# Fitting a minibinder to a MerR regulator

How can a small protein cover a surface where oily side chains lie among charged ones? It has to bury the first kind without cutting the second off from water or a polar partner. That is the problem posed by this largely helical site on a MerR transcriptional regulator from Actinomycetes.

Target sequence: MRIGEVADRTGVANRMLRYYEEQELLTPGRHRNGYRDYTESDVRRVETIRDLSASGVPTRFIKIVLDRQADAGAWTSKCDAILADMVRCQIAELDSKISCLTTSREALRSFLDEATLERTVRASAG

The starting binder, 66 residues with two helices: SNERSKRVIKMLLSSAAYLLQKAKSVFKKIISSGESDKELIKKFKELVSDAITLAELAAEIDAKAQ

The predicted pose of the binder on its target:
């Protein structure tokens, strides 16, 4: 389909559709005569870009969202609560690892301080 | 709209979860190699940072929709 039909179906102006292409968010095919040829997949992609942009999502993160949809094969999980719990669990796991590494570093520092003090006390007793 | 906000939040959280799954895979490669490749460590940090930003964007949009 032509750019005008995409604009009519999505409510996104022609200049914005060209801007999406310039930003590499959208890569329409070409006819033999060189005109842009948009697919139904392209229309859905434009709708996604429109929704993300209207919500204030920066272009860099719009691209990340779009790339993940392509790689994930249209994510089969549809449960928002499960996905949110996965993100929370990952953050908590990272925080736990940071805490564990901090504790380990403190223990090693204390050992070093004790070893240094022991050497000093031994030398002065001599 | 509220429906748009819900769709956007879902997409952001789905992407964050996906990036964290990739970050776990990269982390396993770092540990199994024994000698960390600077490029793998950089990739791990970027994946985690991007996942956190996506989750924060979702939370901000959710708060504004209240």
């Amino acid at each position: 389909m032509r750019i005008g039909e995409v604009a009519d179906r999505t409510g996104v102006a022609n200049r914005m559709l060209r801007y999406y292409e310039e930003q590499e968010l959208l890569t329409p095919g070409r006819h033999r005569n060189g005109y842009r040829d948009y697919t139904e997949s392209d229309v859905r992609r434009v709708e996604t870009i429109r929704d993300l942009s209207a919500s204030g999502v920066p272009t860099r993160f719009i691209k990340i969202v779009l790339d993940r949809q392509a790689d994930a094969g249209a994510w089969t999980s549809k449960c928002d609560a499960i996905l949110a719990d996965m993100v929370r669990c990952q953050i908590a796991e990272l925080d736990s690892k940071i805490s564990c590494l901090t504790t380990s570093r403190e223990a090693l520092r204390s050992f070093l301080d004790e070893a240094t003090l022991e050497r000093t006390v031994r030398a002065s007793a001599g | 709209s509220n429906e748009r906000s819900k769709r956007v939040i879902k997409m952001l959280l789905s992407s964050a979860a996906y990036l964290l799954q990739k970050a776990k895979s990269v982390f396993k490669k770092i540990i199994s190699s024994g000698e960390s490749d600077k490029e793998l460590i950089k990739k791990f940090k970027e994946l985690v940072s991007d996942a956190i930003t996506l989750a924060e964007l979702a939370a901000e949009i959710d708060a504004k929709a209240q």

All structures and binding outcomes here come from computer prediction, not measurement. Each step edits the baseline, the best design so far.

## The nonpolar faces of both helices

What happens with M11F and L12M in binder helix 1?

Result: The pair is predicted to weaken binding sharply. M11 lies against target T48, L52 and V65, and L12 against target V57, but the variant has no reliable placement. A rigid ring may fit poorly where flexible methionine sits, though either edit could be responsible.

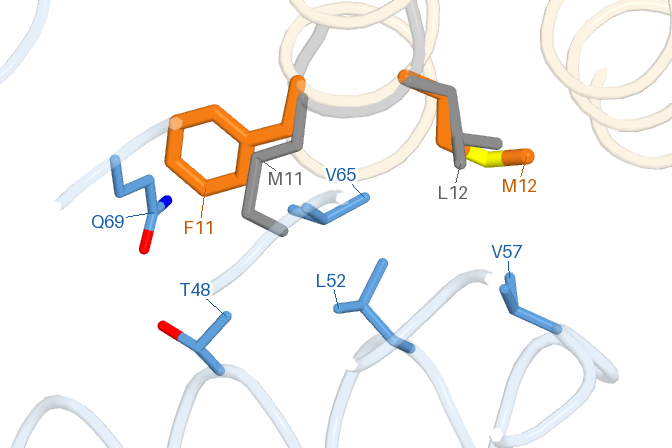
M11F and L12M on the earlier pose near target T48, L52, V57 and V65, with old side chains gray, new ones orange and target residues blue. Each close-up shows one of several predicted models, with close polar atoms joined by dashes; the description keeps to bonds found in a majority of the models.

What does L20P do farther along that helix?

Result: It comes out behind in the prediction. Leucine touches target V87 and Q90, while the proline variant cannot be docked with confidence. Proline lacks the backbone NH that a helix uses for hydrogen bonding, so it probably distorts the binding face.

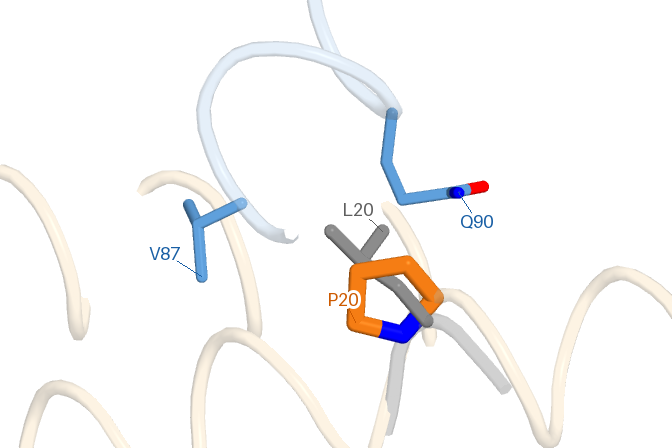
L20P on the earlier pose, beside target V87 and Q90.

How do K24F in helix 1 and L57Q in helix 2 fare?

Result: This variant is predicted to bind much worse. Binder K24 only grazes target Q90, whereas binder L57 rests on target P58 and F61. No dependable pose emerges. A polar amide on that oily patch is a plausible cost, but K24F may contribute.

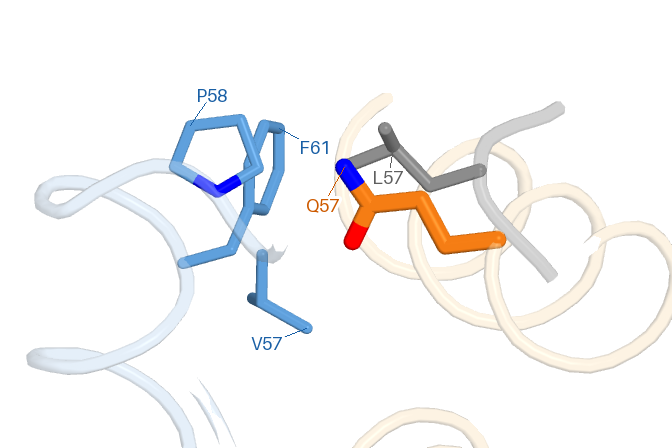
L57Q near target V57, P58 and F61.

And L12I with T53E?

Result: They are predicted to weaken binding. Binder L12 meets target V57 and binder T53 meets target F61; after the edits, the placement is uncertain. Isoleucine branches closer to the backbone and glutamate brings charge beside a ring, and either might disturb the fit.

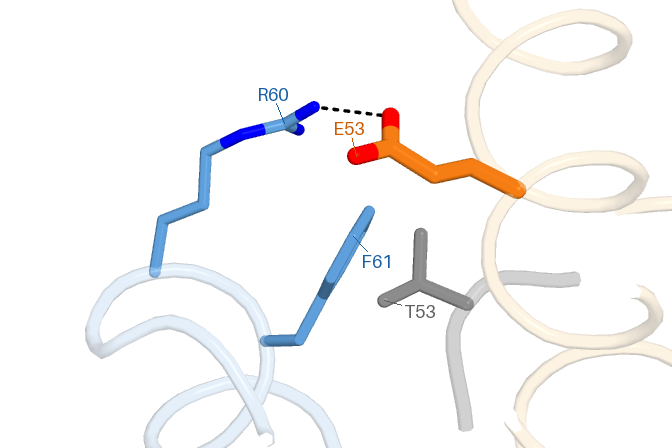
T53E beside target R60 and F61.

## Along the flanks of the interface

What about L20F?

Result: Predicted binding is essentially unchanged, so leucine stays. The ring keeps target Q90 and trades target V87 for L94, apparently exchanging one nonpolar contact for an equivalent one.

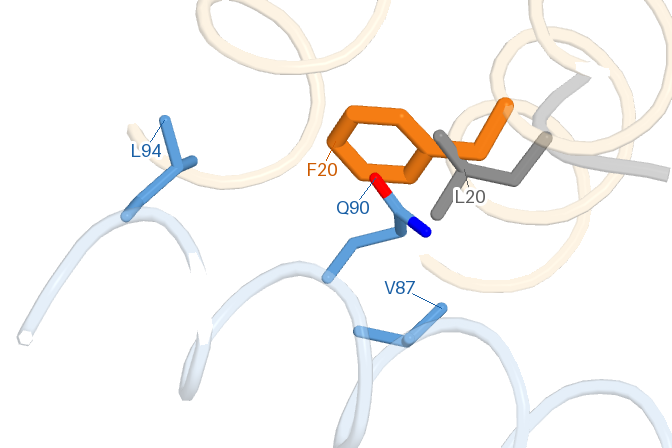
L20F among target V87, Q90 and L94.

What follows from F27M, late in helix 1?

Result: The prediction comes out level, and the edit is not kept. The binder shifts, but neither side chain touches the target consistently, so there seems little to gain or lose.

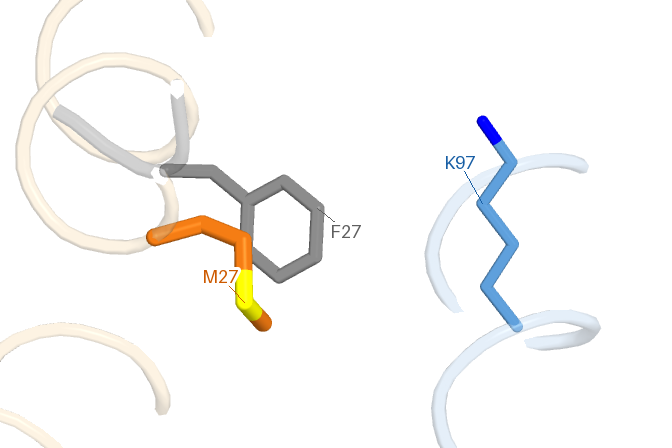
F27M near target K97.

How does the site respond to L57Y?

Result: It is predicted to bind about as well, leaving the baseline in place. Tyrosine covers target P58 and F61 as leucine does, the pose moves, and binder L12 reaches target L52. This patch appears to tolerate an aromatic ring.

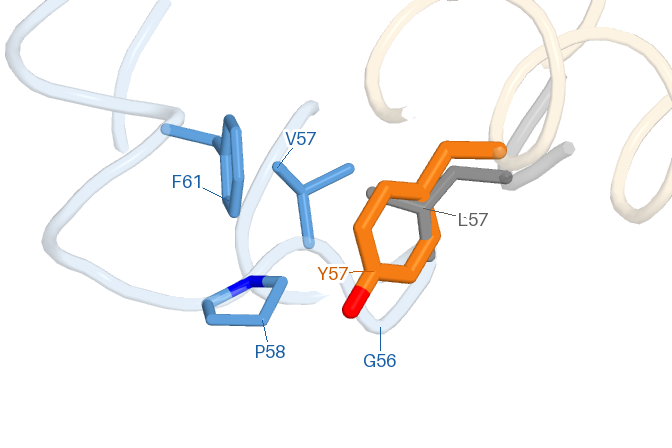
L57Y against target G56, V57, P58 and F61.

What does I61L do near the end of helix 2?

Result: It makes no real difference to the prediction and is dropped. Despite a change in pose, both isomers touch target S55, suggesting that branching matters little here.

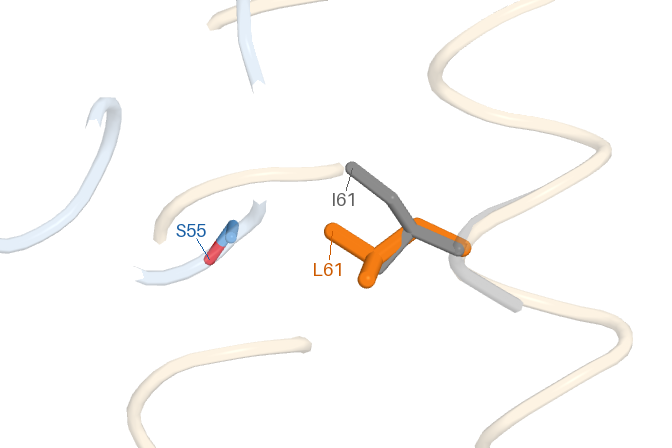
I61L beside target S55, with the old binder laid onto the new pose.

What if A16S, K24R, D50N and L54I arrive together?

Result: The set comes out behind in the prediction, with no trustworthy pose. In the baseline, binder A16 and K24 just brush target V87 and Q90, respectively. Binder D50 forms a salt bridge with target R60 and touches F61 and I64, while binder L54 also rests on target F61. Neutral asparagine cannot keep the salt bridge, a possible cause that this step does not isolate.

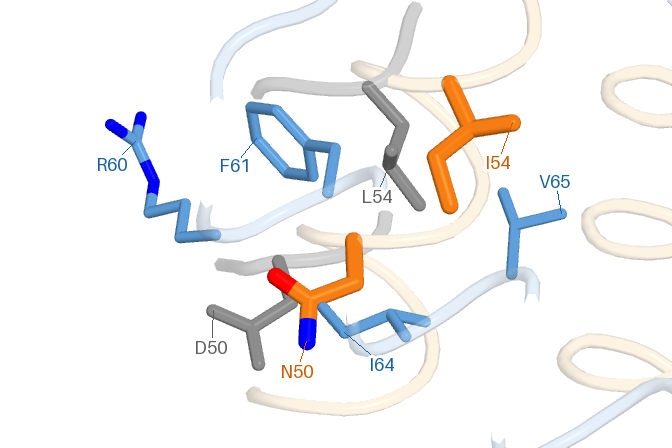
D50N and L54I near target R60, F61, I64 and V65.

## Helix 1 and the target surfaces beside it

What does F27Y change?

Result: It is predicted to strengthen binding and becomes the baseline. Where phenylalanine has no lasting contact, tyrosine lies against target K97. Binder L13 also gains target A84, and binder L20 and F44 gain target L94. A ring with a polar tip may suit lysine's hydrocarbon stem and charged end, helping nearby residues settle.

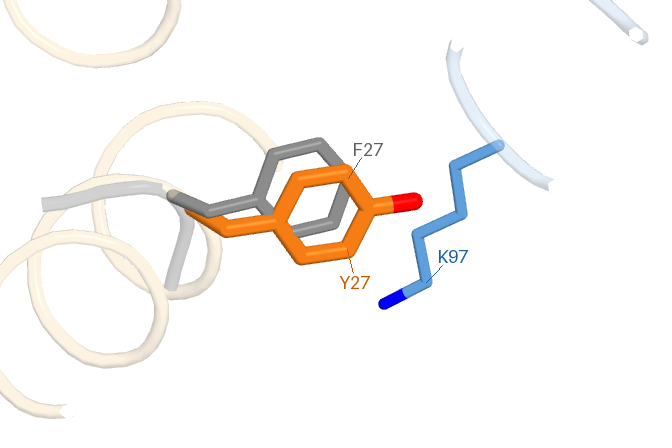
F27Y beside target K97.

How do S15D, L19A, Y27F and L54M fare as a group?

Result: They fall far behind in the prediction, and no credible pose remains. The baseline sets binder S15 on target V65, L19 on target I64, Y27 on target K97 and L54 on target F61. The edits put charge by a valine, shorten a leucine, undo the tyrosine and reshape another leucine. Any of these could contribute.

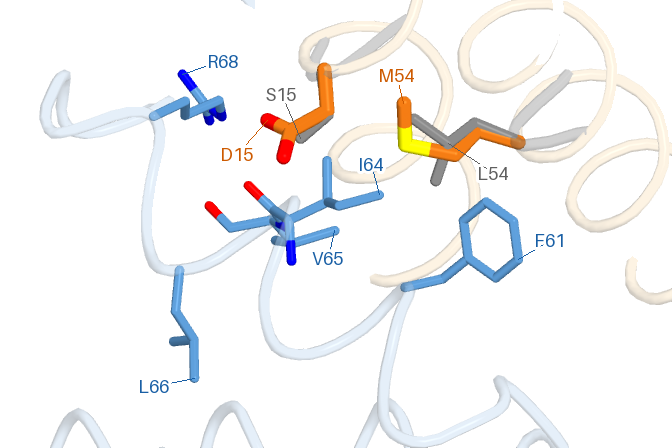
S15D and L54M on the earlier pose, near target F61, I64, V65 and R68.

What about K24Y alone?

Result: The variant is predicted to bind worse. In this baseline, binder K24 hydrogen-bonds to target Q90, which tyrosine only skims. Binder A17 also loses target W75. Flexible lysine probably reaches this polar partner more easily than a stiff ring can.

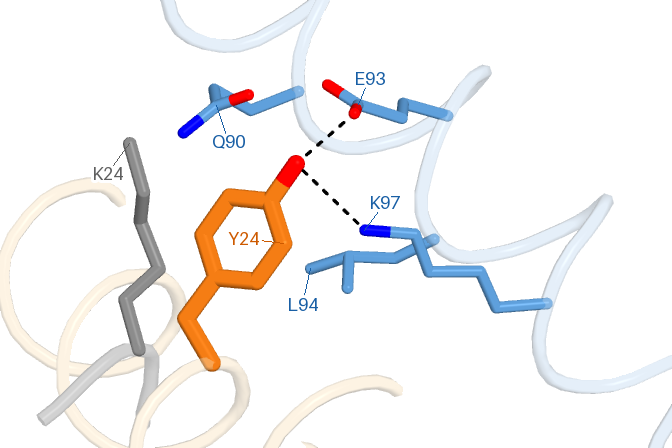
K24Y near target Q90, E93, L94 and K97.

## The region around target R68

What happens when Y18W in helix 1 joins L57M in helix 2?

Result: The pair comes out ahead in the prediction and is carried forward. Y18 touches target R68, while tryptophan spans target D67, R68 and D71 and hydrogen-bonds to D71. Binder M57 keeps target F61 and swaps P58 for V57. Elsewhere, binder S14 gains target R68, binder K10 moves from target D80 to S77, and binder I61 leaves target S55.

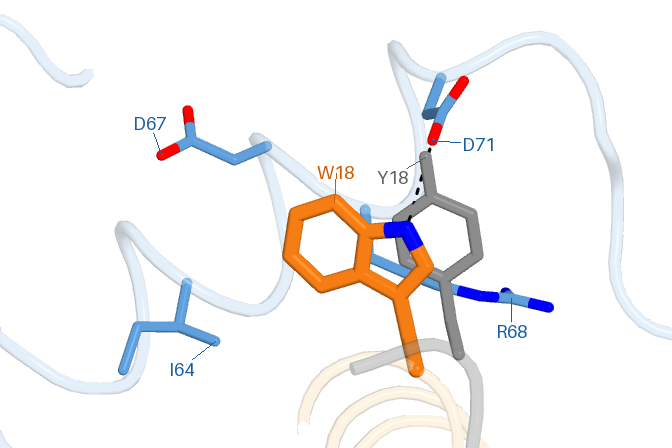
Y18W among target I64, D67, R68 and D71.

What does W18Y do with M57 still in place?

Result: The reversal is predicted to weaken binding, so tryptophan stays. Tyrosine retains only target R68, and binder S14 loses its own contact with that arginine. This isolates a benefit of W18, probably from its broader ring system and an NH able to bond with target D71.

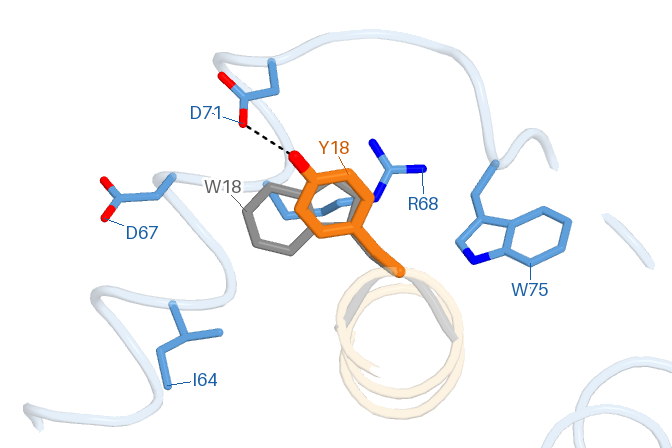
W18Y near target D67, R68, D71 and W75.

How do S14D, S15T, I52E and T53N work out?

Result: Together they are predicted to bind better, and all join the baseline. Binder S14 touches target R68 and W75; D14 forms a salt bridge with R68, touches T76 and hydrogen-bonds to the S77 backbone. Binder T15 extends serine's contact with target V65 to I64 and R68. Binder E52 stays on target I91, though near the like charge of D95, and binder N53 stays on target F61.

Binder K10 regains target D80 and bonds to the S77 backbone, and W18 reaches target A74, while K24 loses a salt bridge with target E93. The new polar network is an appealing explanation, but no edit can claim the gain alone.

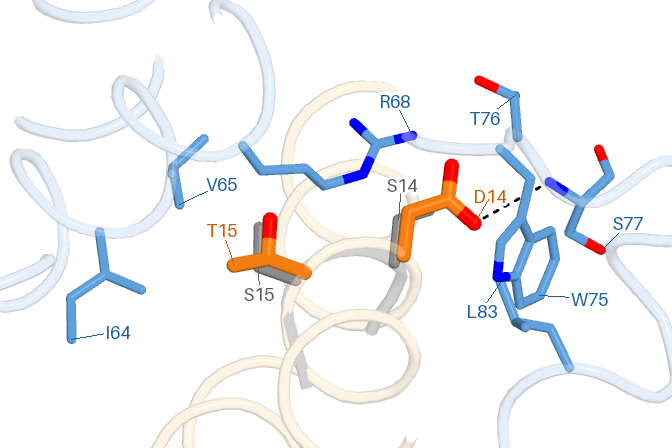
S14D and S15T near target I64, V65, R68, T76 and S77.

What comes of W18E with A23I?

Result: They are predicted to weaken binding greatly. Binder E18 forms a salt bridge with target R68 but gives up D67, D71 and A74. Binder residue 23 scarcely meets target L94 in either form. The pose shifts, K10 loses target S77 and D80, and D14 no longer rests against target R68. A salt bridge seems a poor substitute for tryptophan's coverage, although A23I may share the blame.

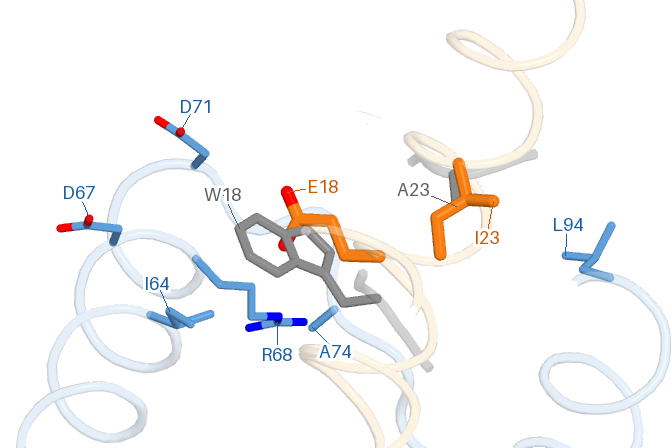
W18E and A23I with target D67, R68, D71, A74 and L94.

## The ends of the interface

What is the effect of R4N in helix 1 and F44D in helix 2?

Result: Predicted binding holds about steady, and the baseline stands. Binder R4 touches target A54 and forms a salt bridge with D51, close to the positive R50; asparagine just grazes D51 and S55. Binder F44 covers target L94, K97, I98 and L101, of which aspartate keeps only I98. Binder V8, D14 and I30 lose target L52, T76 and L101, respectively. The contacts do not explain why these losses cost so little.

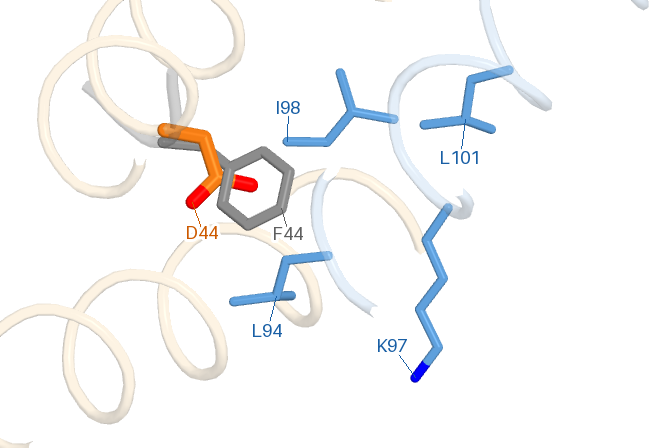
F44D near target L94, K97, I98 and L101.

## What this target wants

The best design carries S14D, S15T, Y18W, F27Y, I52E, T53N and L57M. It is predicted to bind far better than the start, with a confidently modelled interface.

Final sequence: SNERSKRVIKMLLDTAAWLLQKAKSVYKKIISSGESDKELIKKFKELVSDAENLAEMAAEIDAKAQ

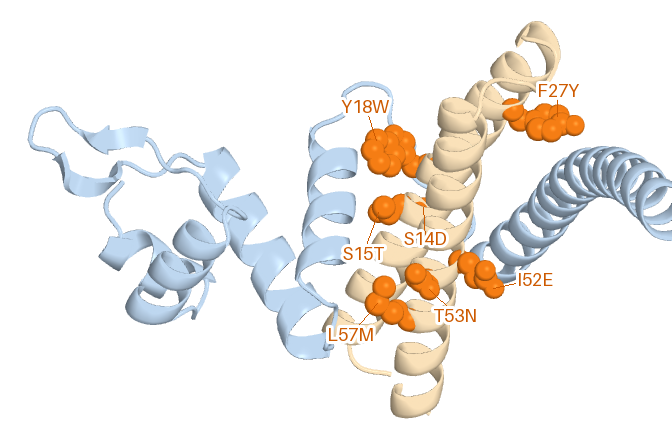
The final complex, with the target pale blue, the binder pale orange and side chains that differ from the start as orange spheres.

The predictions most clearly favor tryptophan at binder position 18, across target D67, R68 and D71, and tyrosine at 27, against target K97. They also favor lysine over tyrosine at 24 and, as part of a group, aspartate at 14 facing target R68 with threonine at 15.

The modelled interface rests on nonpolar binder side chains: M11 and L12 against target L52, V57 and V65, L19 against target I64, L20 against target V87 and L94, and L54 and M57 around target F61. Beside them, binder D50 pairs with target R60, and binder K10 with target D80. Positions 20 and 57 accept aromatic rings without predicted gain, and 4 and 44 tolerate a joint change.

The predictions argue against proline at 20. Less certainly, since these edits come in groups, they discourage phenylalanine at 11, negative charge at 15 or 18, glutamine at 57 and losing the charge at 50.